The target was a putative phage head-tail adaptor of the SPP1 family, from Alphaproteobacteria.

Target sequence: MTAGKLDRRALFQSPVSGDDGYGNQVTGEWKDEFTRWAGALFLKGGEAVLASRLEGKQPVVVTVRADSDTARITPEWRCAIDGRNYNIREIPRRSDNRLYLEFLAESGVAI

Starting antibody Fv, with VH and VL each numbered sequentially: VH: QVQLVQSGAEVKKPGASVKVSCKASGYTFTDFLMHWVRQAPGQGLEWMGYILPEYNAIKYNEKFRGKATMTSDTSASTAYMELSSLRSDDTAVYYCARDLKESEAFDYWGQGTTVTVSS VL: DIVMTQSPSTLSASVGDRVTITCKASQDILINLAWYQQKPGKAPKLLISDASDLQSGVPSRFSGSGSGTEFTLTISSLQPDDFATYFCQQYHNDPLTFGQGTKLEIK

Predicted complex (target, then binder):
């Protein structure tokens, strides 16, 4: 497994909060925050992973360097890797040596 | 061998524009960021931004937004930076540099292009 | 923006000396730091990444250390080829920033 090899360029995006004039939040727009080199471990196997694949989603464990920008990543954000969008599914965890952040993300494509 | 070869020196008047080229060889051009860094005479280095050629994705240092325009031609493995509305304080050596990947240190640099703006 | 401050600005030393150049970050940057060598009229050359990882082809007399806010570049036995200006660079936060440089003059 090569999740610690940061060989893909990930674009991190935050949701743009909007208003439809009635106090409802408008979603679907994204703000580009930054890009980083990322490791992507495309998961297969395991019951939780299998459930995601039955829904037509691709789970991935993403690894980035810990820095002041990546510290701002939240589960409301998404990242784009290899031209495909992944919704971030957890608060990023620091690695044991505290130099990296890791988090689970899933493609937004169903079916 | 990885190599970045930049276009030659330019002398310009204030108000003109200039387009610097950086031709890459010895690696897959679309797999790496191409950064631009400037160095004014006798000064340190300033990061200007990068382009990821695969998606034409660009990040500018906000100091240079509106001054610099970064593009690439993937069929020619060439990155470009255009400077507009030149002023005398744009006089500098402009470098292209490839990042190391896995970090944003720069492992290969072009030879630099001297842009001189004289009034 | 993260400010990188180098010391000294100029250093004079003799062949064979051990020299140390310091780079201080305005905030914690973990190990997200590189060192470059630049000779007059030439592009910078990457010496060290991740504070201490020596690049391929760089002589072993060069070493880097530090983490957090304070970093050092050490040349254990100065050679004539080491006359140059040295820069640190952080890649912890955008925008990427460089130290102002340390000019190493060989007597």
């Amino acid at each position: 497994m090569t999740a610690g090899k940061l060989d893909r360029r990930a674009l991190f995006q935050s949701p743009v909060s909007g208003d439809d004039g009635y106090g409802n939040q408008v979603t679907g727009e994204w703000k580009d925050e930054f890009t980083r080199w990322a490791g992507a471990l495309f998961l297969k196997g395991g019951e939780a992973v299998l459930a995601s694949r039955l829904e037509g989603k691709q789970p991935v464990v993403v690894t980035v360097r810990a820095d002041s920008d990546t510290a701002r990543i939240t589960p409301e954000w998404r990242c784009a890797i290899d031209g495909r969008n992944y919704n971030i599914r957890e608060i990023p965890r620091r690695s044991d040596n505290r130099l990296y952040l890791e988090f689970l993300a899933e493609s937004g494509v169903a079916i | 061998q990885v190599q970045l070869v930049q276009s030659g020196a330019e002398v310009k008047k204030p108000g003109a524009s200039v387009k610097v080229s950086c031709k890459a060889s010895g690696y897959t051009f679309t797999d790496f960021l191409m950064h631009w860094v400037r160095q004014a005479p006798g000064q340190g280095l300033e990061w200007m931004g990068y382009i990821l050629p695969e998606y034409n994705a660009i990040k500018y240092n906000e100091k240079f937004r509106g001054k610099a325009t970064m593009t690439s031609d993937t069929s020619a493995s060439t990155a470009y930076m255009e400077l507009s509305s030149l002023r005398s304080d744009d006089t500098a050596v402009y470098y292209c540099a490839r990042d190391l990947k896995e970090s944003e240190a720069f492992d290969y640099w072009g030879q630099g292009t001297t842009v001189t703006v004289s009034s | 923006d993260i400010v990188m401050t180098q010391s000294p600005s100029t250093l004079s030393a003799s062949v064979g000396d051990r020299v140390t150049i310091t780079c201080k970050a305005s905030q914690d940057i973990l190990i997200n730091l590189a060192w470059y060598q630049q000779k007059p009229g030439k592009a910078p050359k990457l010496l060290i990444s991740d504070a201490s990882d020596l690049q391929s082809g760089v002589p072993s007399r060069f070493s880097g250390s530090g983490s957090g806010t304070e970093f050092t570049l050490t040349i254990s036995s100065l050679q004539p080829d080491d006359f140059a200006t040295y820069f640190c660079q952080q890649y912890h936060n955008d925008p990427l920033t460089f130290g102002q440089g340390t000019k190493l003059e060989i007597k």

All structures and binding effects here are model predictions, and none should be taken as an experimental finding.

## Step 1

The way I saw it, VH Y55D and S103K with VL L30V and N32R amounted to a large loss for predicted binding. In the starting design, VH Tyr55 rested against target Asp82 and Gly83, and VL Asn32 hydrogen-bonded to target Arg65. The variant could not be placed reliably, but I suspected repulsion, since two replacements put like charges near target Asp82 and Arg65.

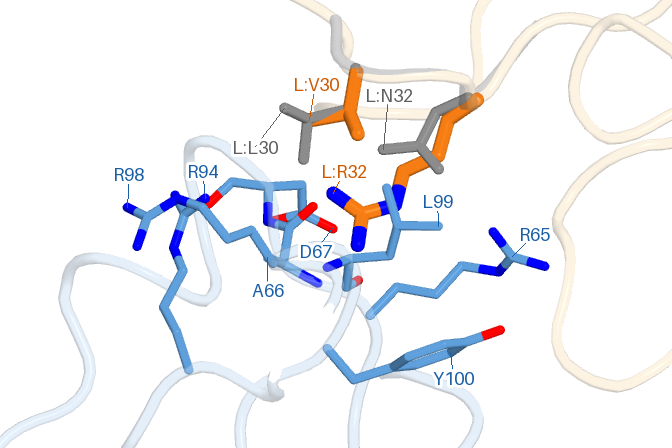
VL N32R and L30V laid onto the earlier pose near target Arg65, Ala66 and Leu99, with old side chains gray, new ones orange and target residues blue. In every panel, a dashed line is a polar contact in that particular model; the text counts only contacts that most of the models share.

## Step 2

Compared with the incumbent, still the starting design, the binder carrying VH D31E, Y50W and E104D with VL D94S lost predicted affinity. Its pose was uncertain. The replacements may have disturbed VH Tyr50's hydrogen bonds to target Arg9 and Thr35, or the salt bridges from VH Glu104 to target Arg9 and VL Asp94 to target Arg36.

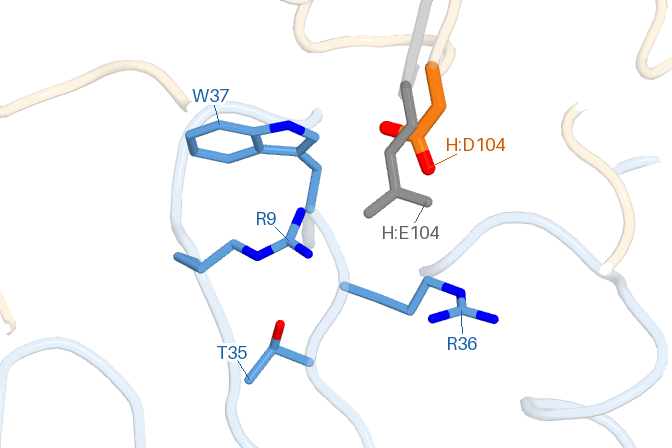
VH E104D beside target Arg9, Arg36 and Trp37.

## Step 3

With VH L52E and K59R, the modelled binder appeared to bind less tightly. VH Leu52 had lain against target Arg9, while VH Lys59 only grazed target Glu33. A glutamate near arginine sounds attractive, but leucine's nonpolar packing may have been worth more. No dependable pose emerged to settle that.

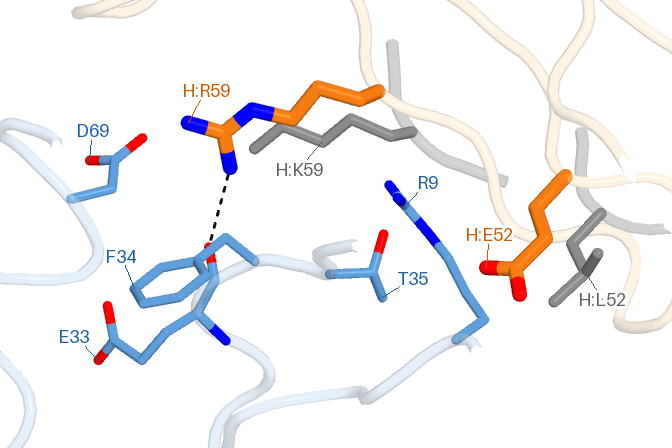
VH L52E and K59R near target Arg9, Glu33 and Phe34.

## Step 4

As I read the prediction, VH Y55S with VL I31V, N32D and P95L was a large gain for binding, and this became the incumbent. VL Asp32 formed a salt bridge with target Arg65 in place of asparagine's hydrogen bonds, and VL His92 added a backbone hydrogen bond to target Ser68. VL Val31 still touched target Leu99, VH Ser55 lost the tyrosine's contacts, and VL position 95 had no lasting contact either way. The new charge pair was a plausible contributor, but it was not tested alone.

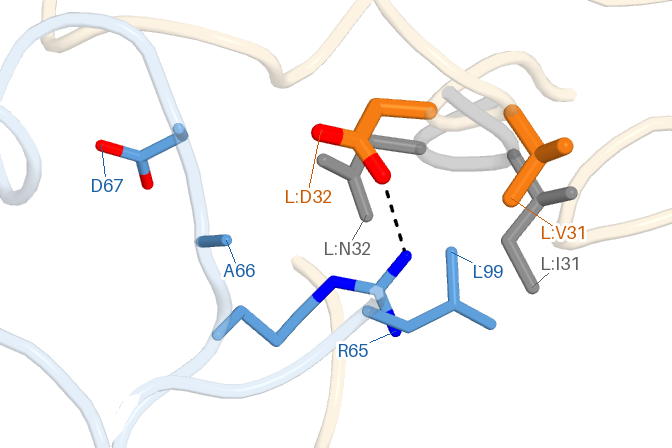
VL N32D and I31V beside target Arg65, Asp67 and Leu99.

## Step 5

Relative to the incumbent, the binder carrying VH S55Y and E102G gained computed affinity, and both replacements were kept. The restored VH Tyr55 lay against target Leu11 and Ala80 and hydrogen-bonded to the target's Gly83 backbone. VH Gly102 gave up glutamate's packing on target Leu6, perhaps letting the loop settle differently. Elsewhere, VH Asp99 gained a salt bridge to target Arg9 and VH Phe32 took over from VH Leu33 against target Trp37, while VH Tyr50 lost its hydrogen bonds.

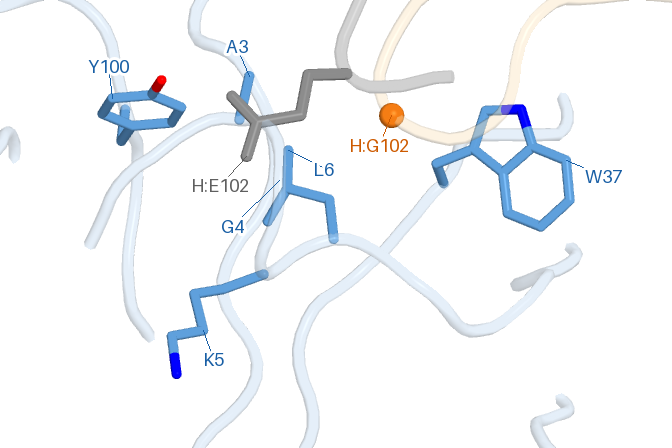
VH E102G near target Ala3, Leu6 and Trp37.

## Step 6

With VH F32Y, D99G and K101P plus VL N93S, the binder was predicted to bind far less tightly. VH Gly99 lost the aspartate's salt bridge to target Arg9 and its hydrogen bond and packing with target Trp37. VH Pro101 still met that tryptophan but no longer reached target Asp7. The other two positions kept their contacts, so I suspected the CDR-H3 changes.

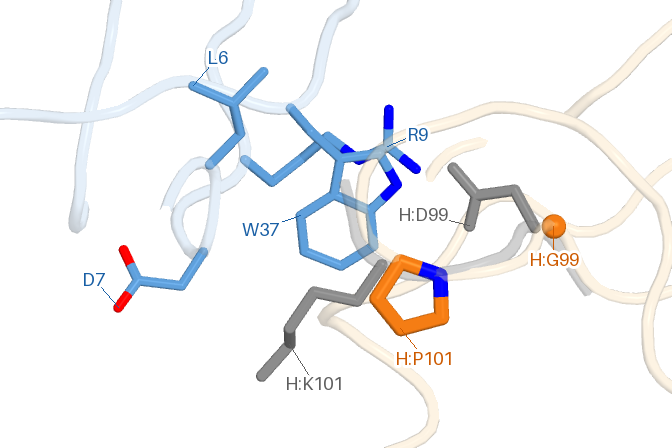
VH K101P and D99G beside target Asp7, Arg9 and Trp37.

## Step 7

To my eye, VH D31R with F32M was a loss for predicted binding. VH Arg31 traded a backbone hydrogen bond to target Arg9 for a salt bridge with target Asp82, and VL His92 lost a hydrogen bond to target Ser68. VH Met32 still touched target Trp37, though a flexible chain may have suited the indole less well than an aromatic ring.

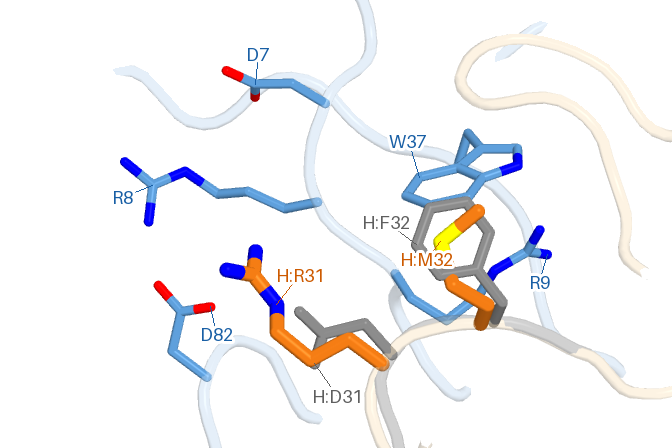
VH D31R and F32M near target Arg9, Trp37 and Asp82.

## Step 8

Against the incumbent, the binder carrying VH D99V and K101H with VL D50Q and D94Y showed a large loss of modelled affinity. VH Asp99, VL Asp50 and VL Asp94 had paired with target Arg9, Arg65 and Arg36, respectively. Neutralizing them together probably spoiled the charge match, although there was no trustworthy pose to inspect.

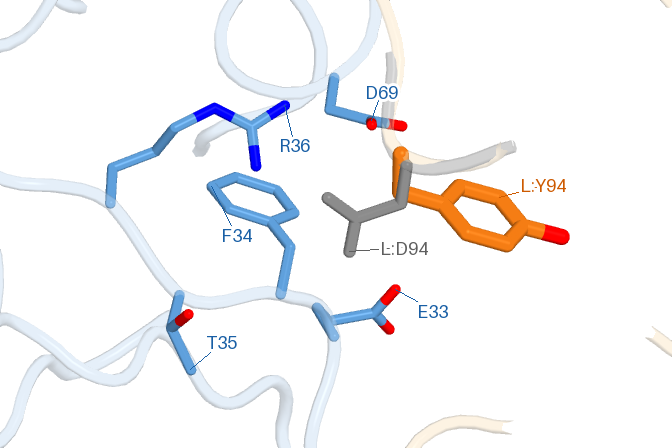
VL D94Y laid onto the earlier pose near target Phe34, Arg36 and Asp69.

## Step 9

With VH K101P and G102E, the binder appeared to hold the target less tightly in the model. VH Lys101 had packed against target Asp7 and Trp37, whereas proline only brushed the tryptophan. VH Glu102 picked up contact with target Lys5 and Leu6, but the pair may have restricted the loop's shape.

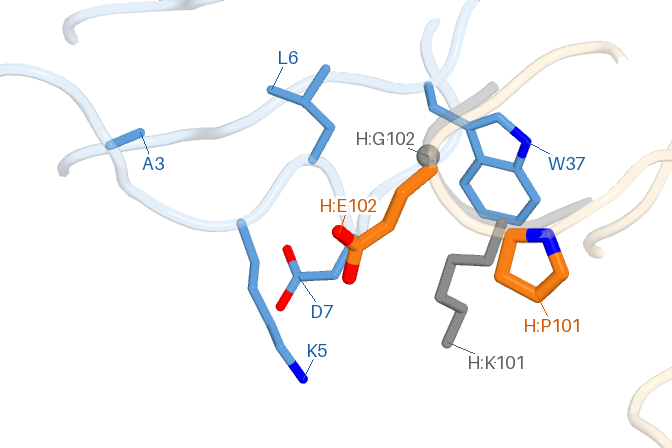
VH G102E and K101P near target Lys5, Leu6, Asp7 and Trp37.

## Step 10

The way I read it, VH Y50F, G102K and E104R with VL D94N made for a large predicted loss of binding. VH Glu104 and VL Asp94 had formed salt bridges with target Arg9 and Arg36. The new pose was unresolved, but removing acids and adding positive charges likely suited this arginine-rich surface poorly.

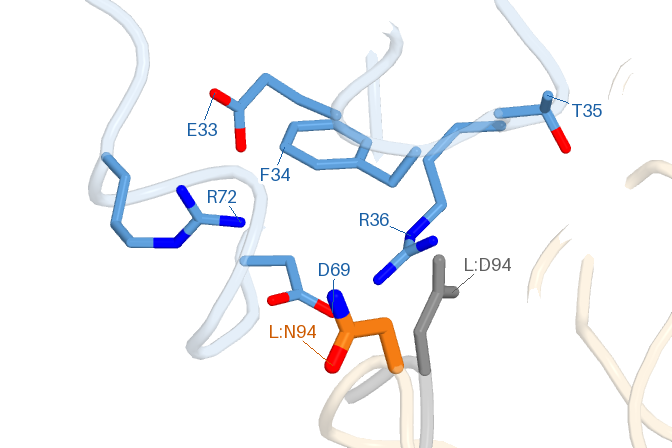
VL D94N laid onto the earlier pose near target Arg36 and Asp69.

## Step 11

In comparison to the incumbent, the binder carrying VH D31N, Y50M and E104D with VL D32E showed lower predicted affinity. VH Asn31 and VL Glu32 preserved the earlier contacts, while VH Met50 lost a light touch on target Phe34 and Thr35. VH Asp104 no longer bridged to target Arg9, suggesting that the acid's reach mattered as well as its charge.

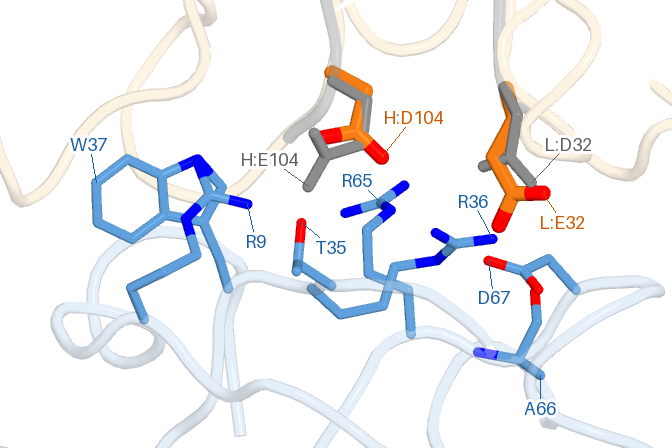
VL D32E and VH E104D with target Arg9, Arg36 and Arg65.

## Step 12

With VH G102W and VL D50Q, the binder was expected to bind less tightly. VH Trp102 leaned on target Leu6, which glycine had hardly reached. VL Gln50 lost the salt bridge to target Arg65, and VH Glu104 paired with that arginine instead. Either the added bulk or the missing charge could have been responsible.

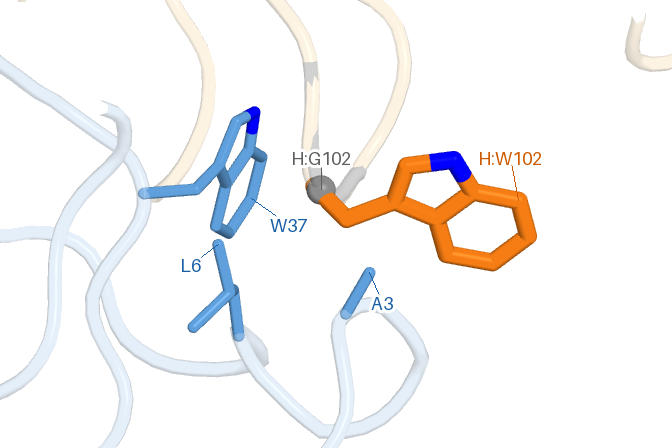
VH G102W beside target Ala3, Leu6 and Trp37.

## Step 13

In my view, VH L100P with VL Y91R was a large loss for computed binding. VH Leu100 had hydrogen-bonded through its backbone to target Trp37, and VL Tyr91 had skimmed target Arg65. Proline constrains the backbone and lacks an amide hydrogen, while arginine could have repelled its target neighbor. Without a reliable pose, both explanations remained guesses.

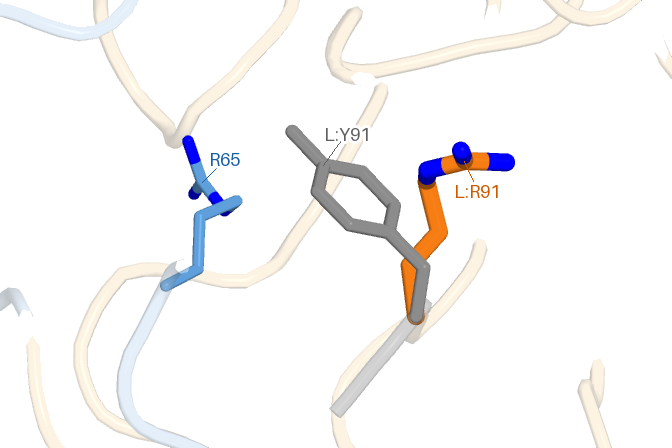
VL Y91R laid onto the earlier pose beside target Arg65.

## Step 14

Next to the incumbent, the binder carrying VH D31I, L33I and G102L with VL L30Y showed a steep drop in predicted affinity. VH Asp31 and Leu33 had contacted target Arg9, and VL Leu30 had rested on target Leu99. Altered branching or extra bulk might have upset the fit, but no convincing complex was available to show how.

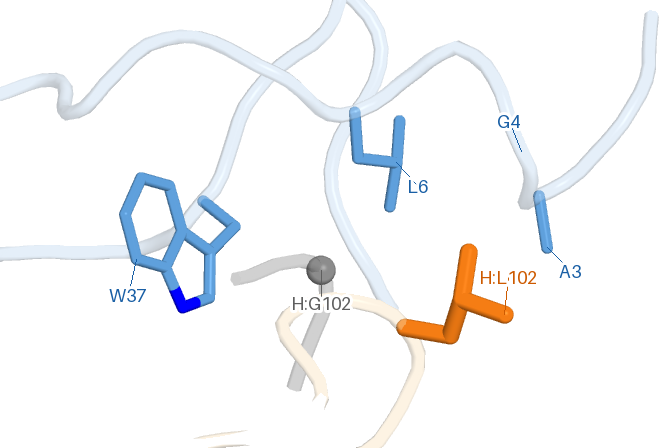
VH G102L near target Ala3, Leu6 and Trp37.

## Step 15

With VH L33Q and VL V31I, D32N and D50E, the modelled binder appeared to bind more tightly and became the incumbent. VH Gln33 kept the packing against target Arg9 and added hydrogen bonds to target Thr35, which VH Tyr50 also engaged again. VL Ile31 stayed on target Leu99.

VL Asn32 exchanged a salt bridge for hydrogen bonds to target Arg65 and the Ala66 backbone, and removed a negative charge near target Asp67. VL Glu50 lost its bridge to target Arg65, as did VH Glu104 to target Arg9. I inferred that better hydrogen bonding and less repulsion outweighed those losses.

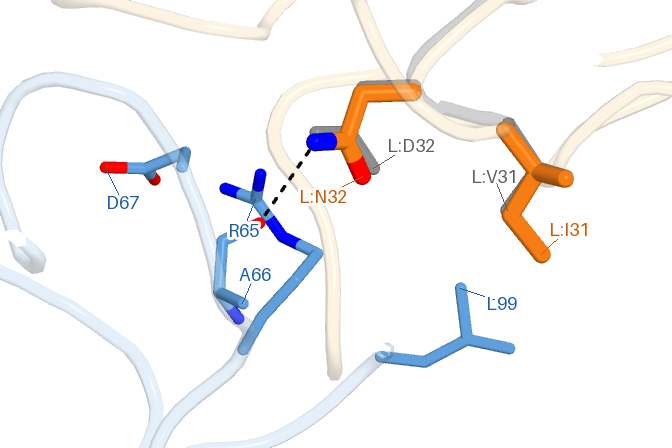
VL D32N and V31I beside target Arg65, Ala66, Asp67 and Leu99.

## The best design and what the predictions favored

The step 15 variant ranked highest, with predicted binding far better than the start. Its net differences were VH L33Q and E102G and VL D50E and P95L.

Final sequence: VH: QVQLVQSGAEVKKPGASVKVSCKASGYTFTDFQMHWVRQAPGQGLEWMGYILPEYNAIKYNEKFRGKATMTSDTSASTAYMELSSLRSDDTAVYYCARDLKGSEAFDYWGQGTTVTVSS VL: DIVMTQSPSTLSASVGDRVTITCKASQDILINLAWYQQKPGKAPKLLISEASDLQSGVPSRFSGSGSGTEFTLTISSLQPDDFATYFCQQYHNDLLTFGQGTKLEIK

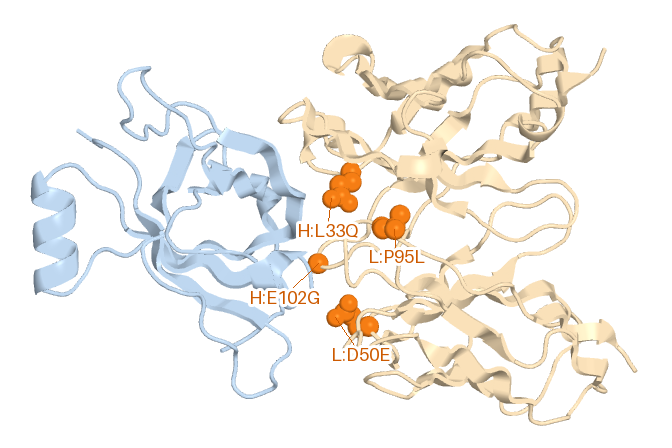
The whole final complex, with the target pale blue, the binder pale orange and side chains that differ from the start as orange spheres.

Since replacements always came in groups, the preferences at single positions were inferences. The predictions favored acids facing the target's arginines: VH Asp99 at target Arg9 and Trp37, and VL Asp94 and the longer VH Glu104 at target Arg36. Near target Arg65, they accepted asparagine or aspartate at VL position 32 and either acid at VL position 50.

Around those charges, they favored VH Phe32 and Lys101 against target Trp37, hydrogen-bonding VH Gln33 and Tyr50 at target Thr35, and nonpolar VH Leu52 on target Arg9. Aromatic VH Tyr55 on target Leu11 and Ala80, VL His92 at target Ser68, and isoleucine or valine at VL position 31 on target Leu99 rounded out the interface.

The changes to avoid, by these predictions, were new positive charges near the target's arginines, removal of the acids at VH 99 and 104 or VL 50 and 94, proline at VH 100 or 101, and larger residues in place of VH Gly102.